Mutating a nanobody against ribosomal protein bL33c

The target is large ribosomal subunit protein bL33c from Magnoliopsida: MPKGKNPRVTVILECTSCVRNGADKKKESPGISRYITQKNRHNTPGRLELKKFCPYCYKHTIHGEIKK

The starting nanobody, numbered sequentially along its chain: QVQLVESGGGSVQAGGSLRLSCVASGDTDGIIVKGWFRQAPGKEREGVAALPVGGDSIYYADSVKGRFTVSLDNAKNTVYLQMNSLKPEDTALYYCAAWALIDDYDYGGFIYAYWGQGTQVTVSA

Computed backbone of the complex, before any changes:
Amino acid sequence: MPKGKNPRVTVILECTSCVRNGADKKKESPGISRYITQKNRHNTPGRLELKKFCPYCYKHTIHGEIKK
Amino acid sequence: QVQLVESGGGSVQAGGSLRLSCVASGDTDGIIVKGWFRQAPGKEREGVAALPVGGDSIYYADSVKGRFTVSLDNAKNTVYLQMNSLKPEDTALYYCAAWALIDDYDYGGFIYAYWGQGTQVTVSA
């Protein structure tokens, strides 16, 4: 597809709670929750945020789009 | 690929017990967390219980603490949910879920979530 005609892009969603809490207290670094998904860049031109389950926080947290 | 198959659902009276099972098959070596979720009619899907595969940090939703117990049988690739003292508000479609860590040289580790098709639990007053 030519550039500009395919609005779907692959993005990485990172748990905002893991980033904030993962620097905290030296617990066994279980990792940071990151999901790969696609978004419609035409419909969502700004930063994507979704609530998704974080297997390190054991609850649904906001996952925000980060730089690839 | 991971496939998850739930079983053990059914109908019971309030105060009763059920044990759900979820068998995982496929490339299960990457799974780091297994768990149970549920969705009642008209409500959002919610987490019920989850545990790491090889650790002891077990999560339970506040509404099920003391009544539900999650456990693993790693030899059978099976996660169980023992549900005791069941209440009508526990009525829901119960889903097994597993999170796998995918290792990528360019981006590091990513989580991929697998879901079963669900097993119905109905608790009568």

All structures here are computed, and every verdict on binding comes from a prediction of interface quality, not a measurement.

The first mutant, Y107→W + A113→D in CDR3, is predicted to stabilize the complex and becomes the parent. The larger W107 keeps the tyrosine's contacts with target I12 and K68, reaches I66 and R34, and forms a backbone hydrogen bond to R34. D113 rests against target Y35, which alanine only grazed, and binder Y112 now meets target I36. Either mutation could account for the gain.

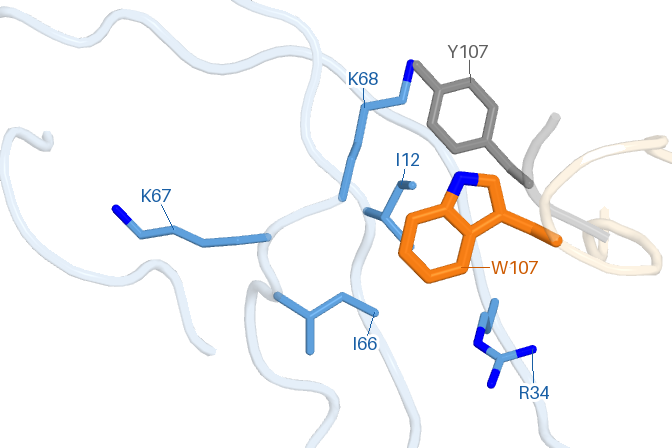
Y107→W near target I12, R34, I66 and K68, with the old side chain gray, the new one orange and the target blue. The close-ups each come from a single predicted structure, whose polar contacts are dashed; the description keeps to bonds found in a majority of the models.

Y59→I in CDR2 + D113→M is predicted to destabilize the complex severely. In the parent, Y59 lies against target Y58 and D113 against target Y35. The mutant has no reliable pose to inspect, but losing the aromatic pairing at 59 is one plausible cause.

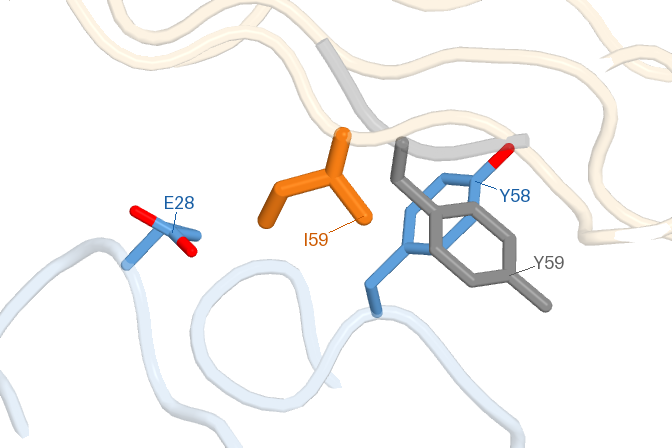
Y59→I beside target E28 and Y58.

W107→F + G109→Y, both in CDR3, is predicted to destabilize the complex. F107 retains only target K68, giving up I12, I66 and R34, while Y109 merely brushes R34, as glycine did. Binder P52 gains target Y58, but binder Y112 leaves target I36. The smaller ring at 107 probably covers too little surface.

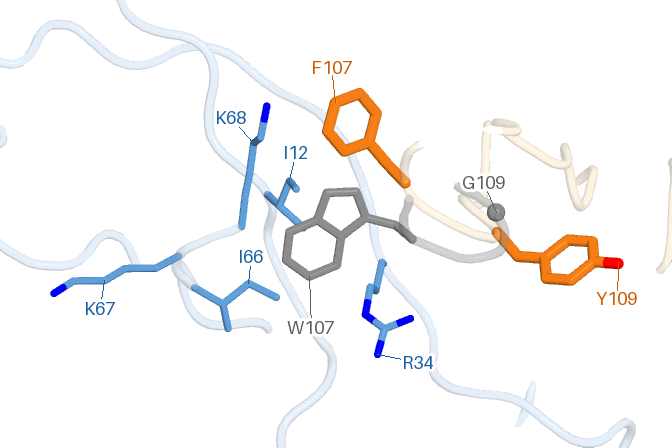
W107→F + G109→Y with target I12, R34, I66 and K68.

For L51→F + Y59→P in CDR2, the prediction is strong destabilization, and no dependable pose emerges. L51 hardly reached target Y58, whereas Y59 sat against it. Proline removes that ring and may distort the backbone, and a bulkier residue at 51 could crowd the nanobody's own fold.

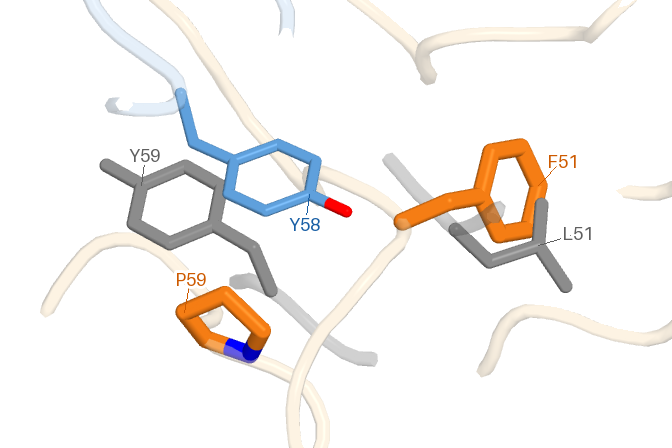
L51→F + Y59→P, laid onto the parent's pose, near target Y58.

L101→I + D113→V in CDR3 is also predicted to destabilize the complex greatly. L101 only skimmed target Y56, and D113 leaned on target Y35. Both replacements branch close to the backbone, which might strain the loop, though the placement is too uncertain to tell.

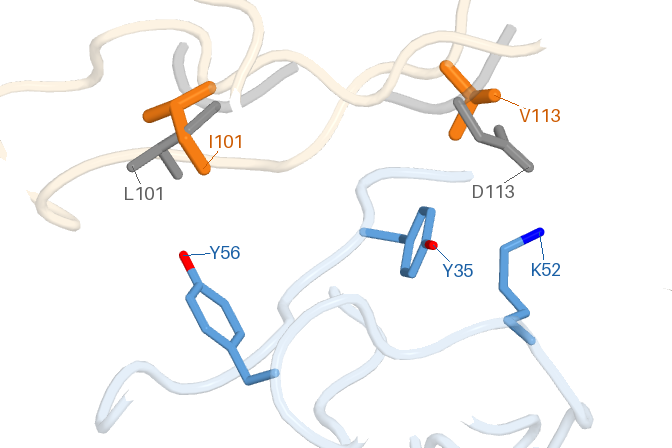
L101→I + D113→V among target Y35, K52 and Y56.

I111→V + D113→G in CDR3 leaves predicted stability about the same, so the parent stays. V111 loses target S33 but keeps Y35, P55 and the backbone-to-backbone hydrogen bond with R34. G113 nearly lets go of Y35, and binder P52 picks up target Y58. The aspartate's contact therefore looks dispensable here.

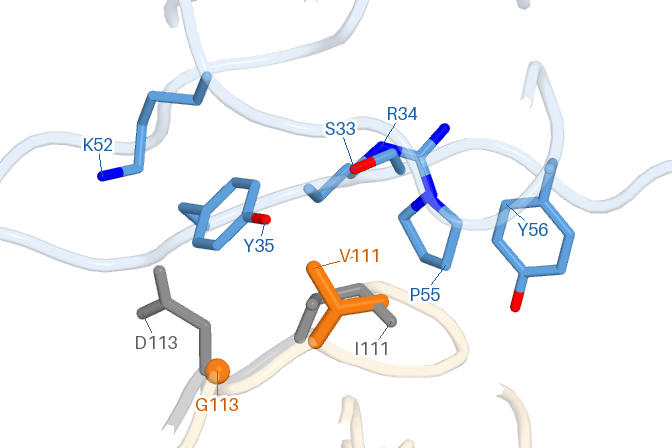
I111→V + D113→G near target S33, R34, Y35 and P55.

The CDR3 mutant W99→F + D103→Y + F110→Y is predicted to stabilize the complex and is carried forward. F99 keeps target F53 but loses P55 and the hydrogen bond to Y35. Y110 holds target I36 and releases I12 and R34, while position 103 has no lasting contact before or after. Elsewhere, binder W107 gains target T10, P52 meets target Y58, D106 forms a backbone hydrogen bond to target K68, and Y112 leaves target I36. The mutated residues' own contacts do not explain the improvement, which may come from the loop settling differently.

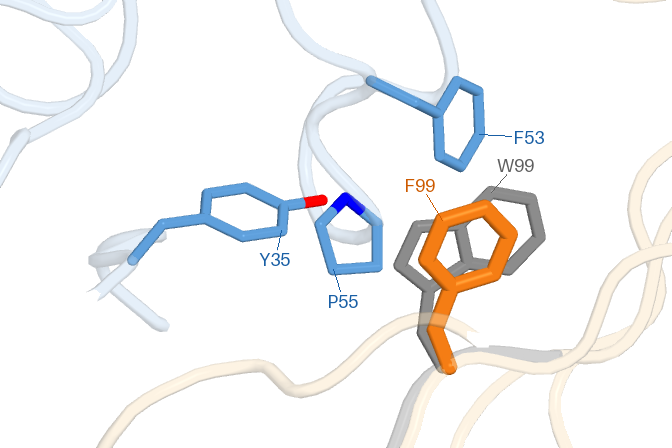
W99→F beside target Y35, F53 and P55.

With Y59→R + D106→F + Y110→A, spanning CDR2 and CDR3, predicted stability falls sharply. No trustworthy pose remains. The rings that met target Y58 and I36 are both gone, and the residue bonded to target K68 has changed too, so the cause cannot be singled out.

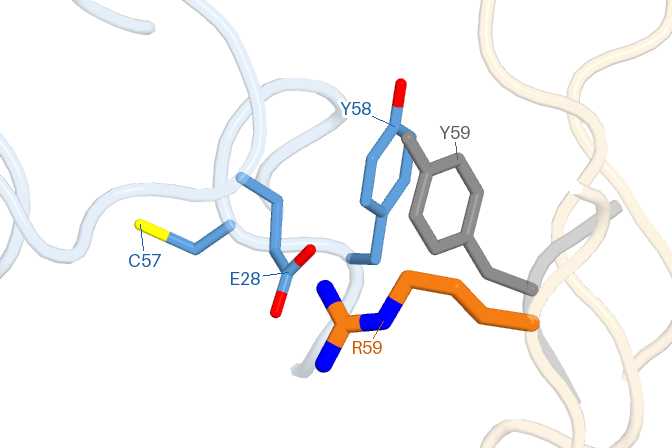
Y59→R, laid onto the parent's pose, near target E28, C57 and Y58.

F99→L + D113→E is predicted to destabilize the complex heavily, leaving the binding geometry unresolved. Leucine lacks the flat ring that F99 set against target F53, and glutamate lengthens the side chain beside target Y35. Either could spoil the fit despite the conservative chemistry.

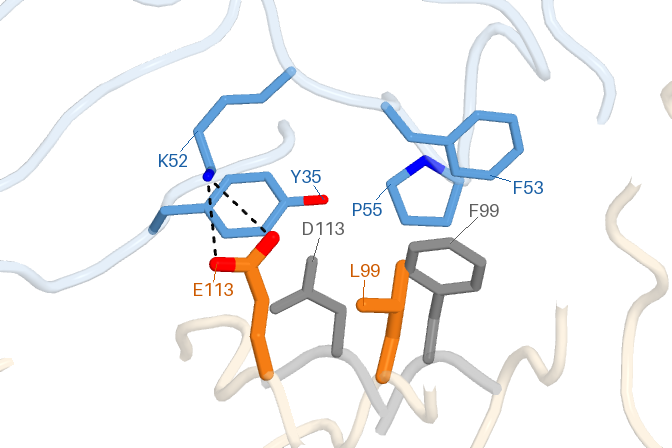
F99→L + D113→E with target Y35, K52, F53 and P55.

I32→N in CDR1 + Y110→W brings a large predicted destabilization, again without a credible pose. Asparagine puts a polar amide where isoleucine covered the rings of target P55 and Y56. Tryptophan may also be too big for the space by target I36.

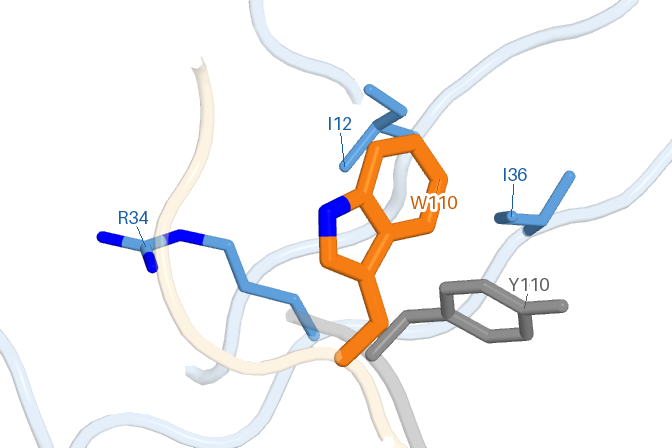
Y110→W next to target I12, R34 and I36.

D29→S in CDR1 + G109→Y is predicted to stabilize the complex, making this the new parent. Binder position 29 has no steady contact in either form. Where glycine only brushed target R34, Y109 now lies along the target loop at E28 and P30 and forms a backbone-to-backbone hydrogen bond with K27. Binder E44 loses a salt bridge to target K51. The new loop contact probably drives the gain, although it is not isolated. Y109 made no such contact in the earlier mutant with F107, so its surroundings seem to matter.

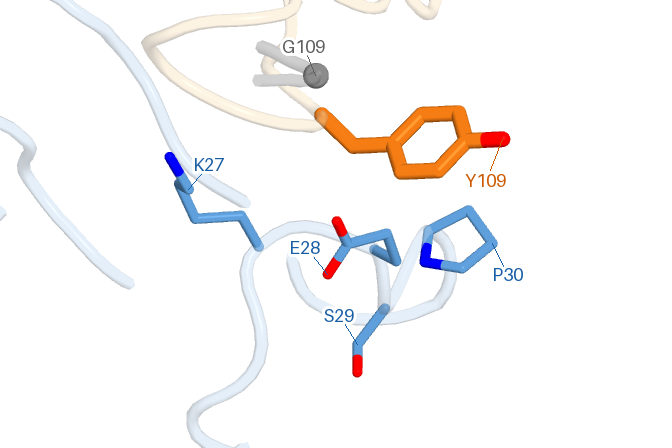
G109→Y along target K27, E28, S29 and P30.

Y59→D + Y109→V + D113→N is predicted to destabilize the complex drastically, and the nanobody cannot be placed with confidence. The mutant removes the rings facing target Y58 and P30, and neutralizes the charge beside target Y35. Neither aspartate nor valine offers a tyrosine's broad surface.

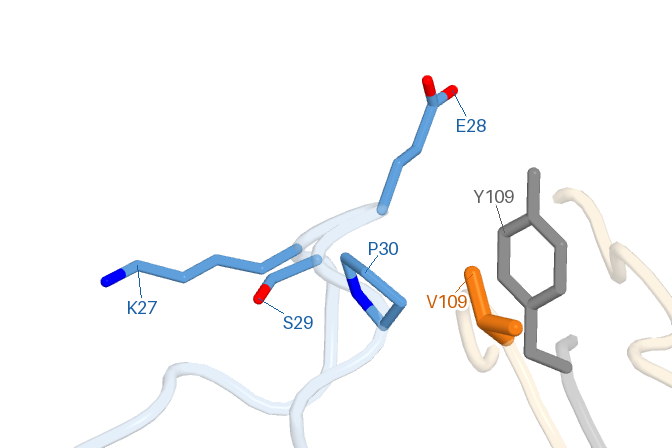
Y109→V beside target K27, E28, S29 and P30.

In CDR3, F99→S + D106→L + Y110→R gives a steep drop in predicted stability. The parent set aromatic rings against target F53 and I36, and D106 made a backbone hydrogen bond, by now to target K27. Serine and arginine are probably poor partners for those nonpolar residues, though there is no reliable pose to check.

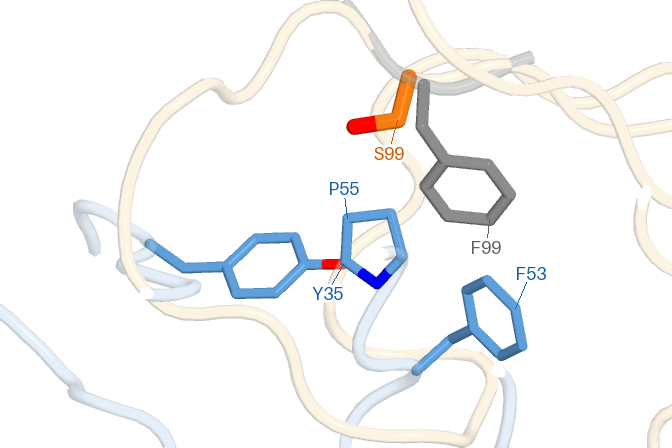
F99→S, laid onto the parent's pose, near target Y35, F53 and P55.

Y105→P + W107→Y in CDR3 is predicted neither to stabilize nor to destabilize the complex appreciably, and is not kept. Position 105 loses only a glancing contact with target K27. Y107 gives up target K68 but still covers T10, I12 and I36, which suggests that tyrosine can stand in for tryptophan in this parent.

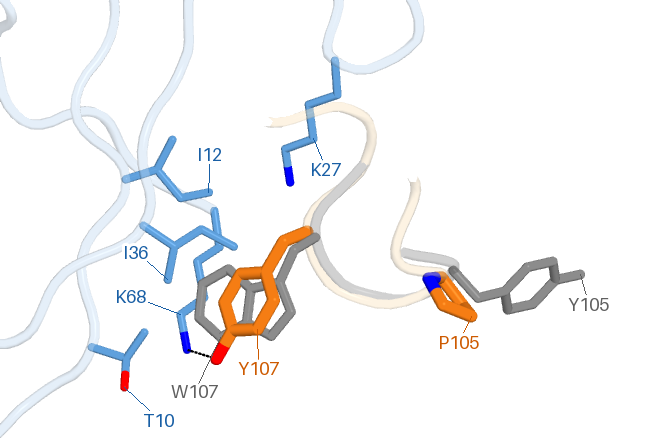
Y105→P + W107→Y with target T10, I12, K27, I36 and K68.

Y109→L + Y110→K is predicted to destabilize the complex by a wide margin. L109 loses target K27, E28 and P30 and only grazes R34. K110 touches target I12, R34 and I36, and binder E44 regains its salt bridge with target K51, but these do not compensate. Likely costs are the lost loop contact and a positive charge placed beside R34.

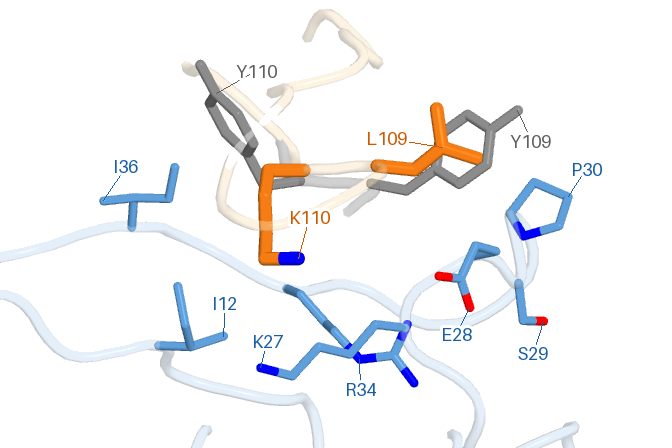
Y109→L + Y110→K among target I12, K27, E28, P30, R34 and I36.

G54→R in CDR2 + Y105→P makes little difference to predicted stability, and the parent is retained. Neither new residue holds a steady contact, and only the faint touch of Y105 on target K27 is lost. Both positions appear peripheral.

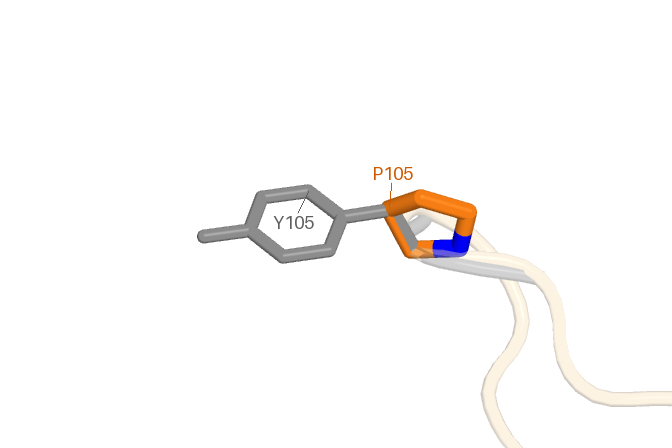
Y105→P, with no target residue close enough to be drawn.

The CDR3 combination D106→P + G108→L + Y110→D is predicted to destabilize the complex profoundly and yields no convincing pose. Proline and leucine may restrict the loop where D106 bonded to target K27 and G108 just reached it. Aspartate also replaces the ring on target I36 with a short, charged group.

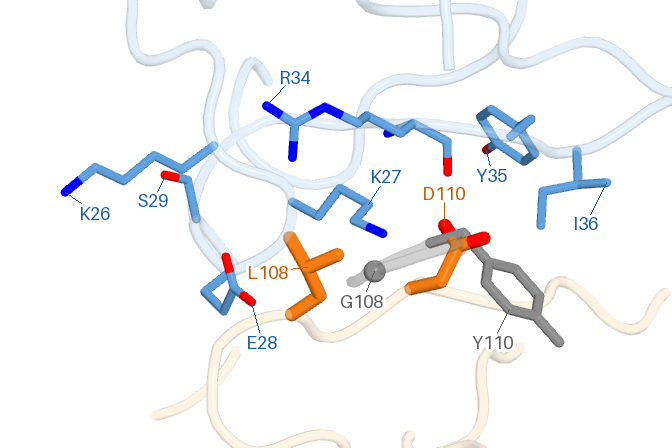
G108→L + Y110→D, laid onto the parent's pose, near target K27, R34 and I36.

I32→L + D106→E + I111→V leaves the complex about as stable in prediction, and is not adopted. L32 still covers target P55 and Y56, and V111 preserves the contacts with target R34, Y35 and P55. E106 trades the backbone hydrogen bond to target K27 for packing and a salt bridge with K68, while binder V33 gains target F53. These look like roughly even exchanges.

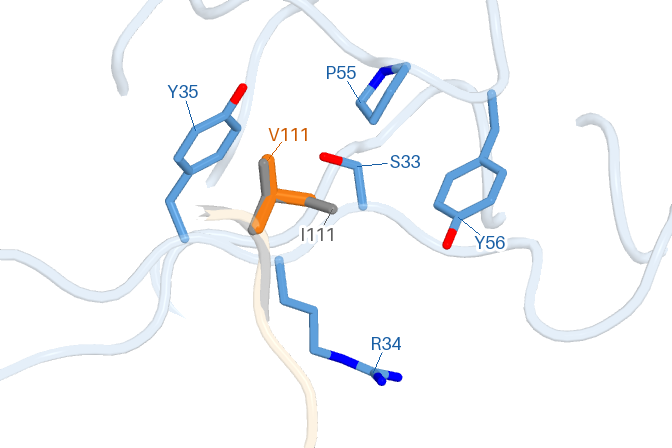
I111→V beside target S33, R34, Y35, P55 and Y56.

The best design carries D29→S + W99→F + D103→Y + Y107→W + G109→Y + F110→Y + A113→D. It is predicted to form a much more stable complex than the starting nanobody, with moderate confidence in the modelled interface. Its sequence is: QVQLVESGGGSVQAGGSLRLSCVASGDTSGIIVKGWFRQAPGKEREGVAALPVGGDSIYYADSVKGRFTVSLDNAKNTVYLQMNSLKPEDTALYYCAAFALIYDYDWGYYIYDYWGQGTQVTVSA

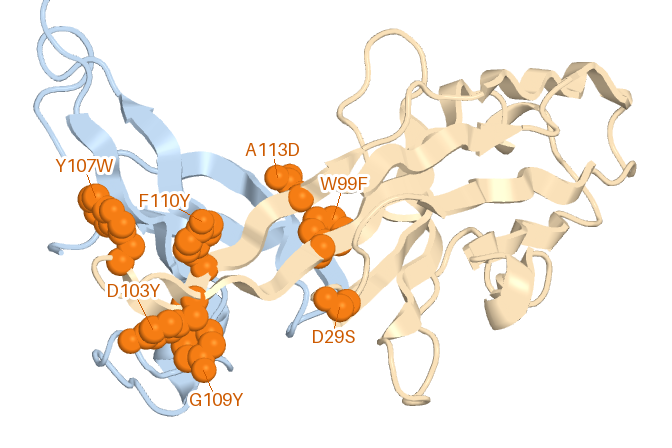
The final complex, with the target pale blue, the binder pale orange and side chains that differ from the start as orange spheres.

Against this target, the predictions favor aromatic and aliphatic side chains, mostly from CDR3. They favor tryptophan or tyrosine at binder 107 over target T10, I12 and I36, tyrosine at 109 along the target's K27–P30 loop, and tyrosine or phenylalanine at 110 on target I36. Isoleucine or valine suits 111, which pairs its backbone with target R34 and packs against Y35 and P55. Around the target's other aromatic residues, they favor phenylalanine at binder 99 and framework position 37 against F53, isoleucine or leucine at 32 against P55 and Y56, and tyrosine at 59 against Y58.

The predictions disfavor nonaromatic residues at binder 59, 99, 109 and 110, a polar residue at 32, and possibly tryptophan at 110. At 113, aspartate and glycine are tolerated, whereas methionine, valine, glutamate and asparagine appear only in strongly destabilized models. Added salt bridges bring no evident predicted benefit. Because every mutant combines mutations, each preference is an inference from the overall pattern.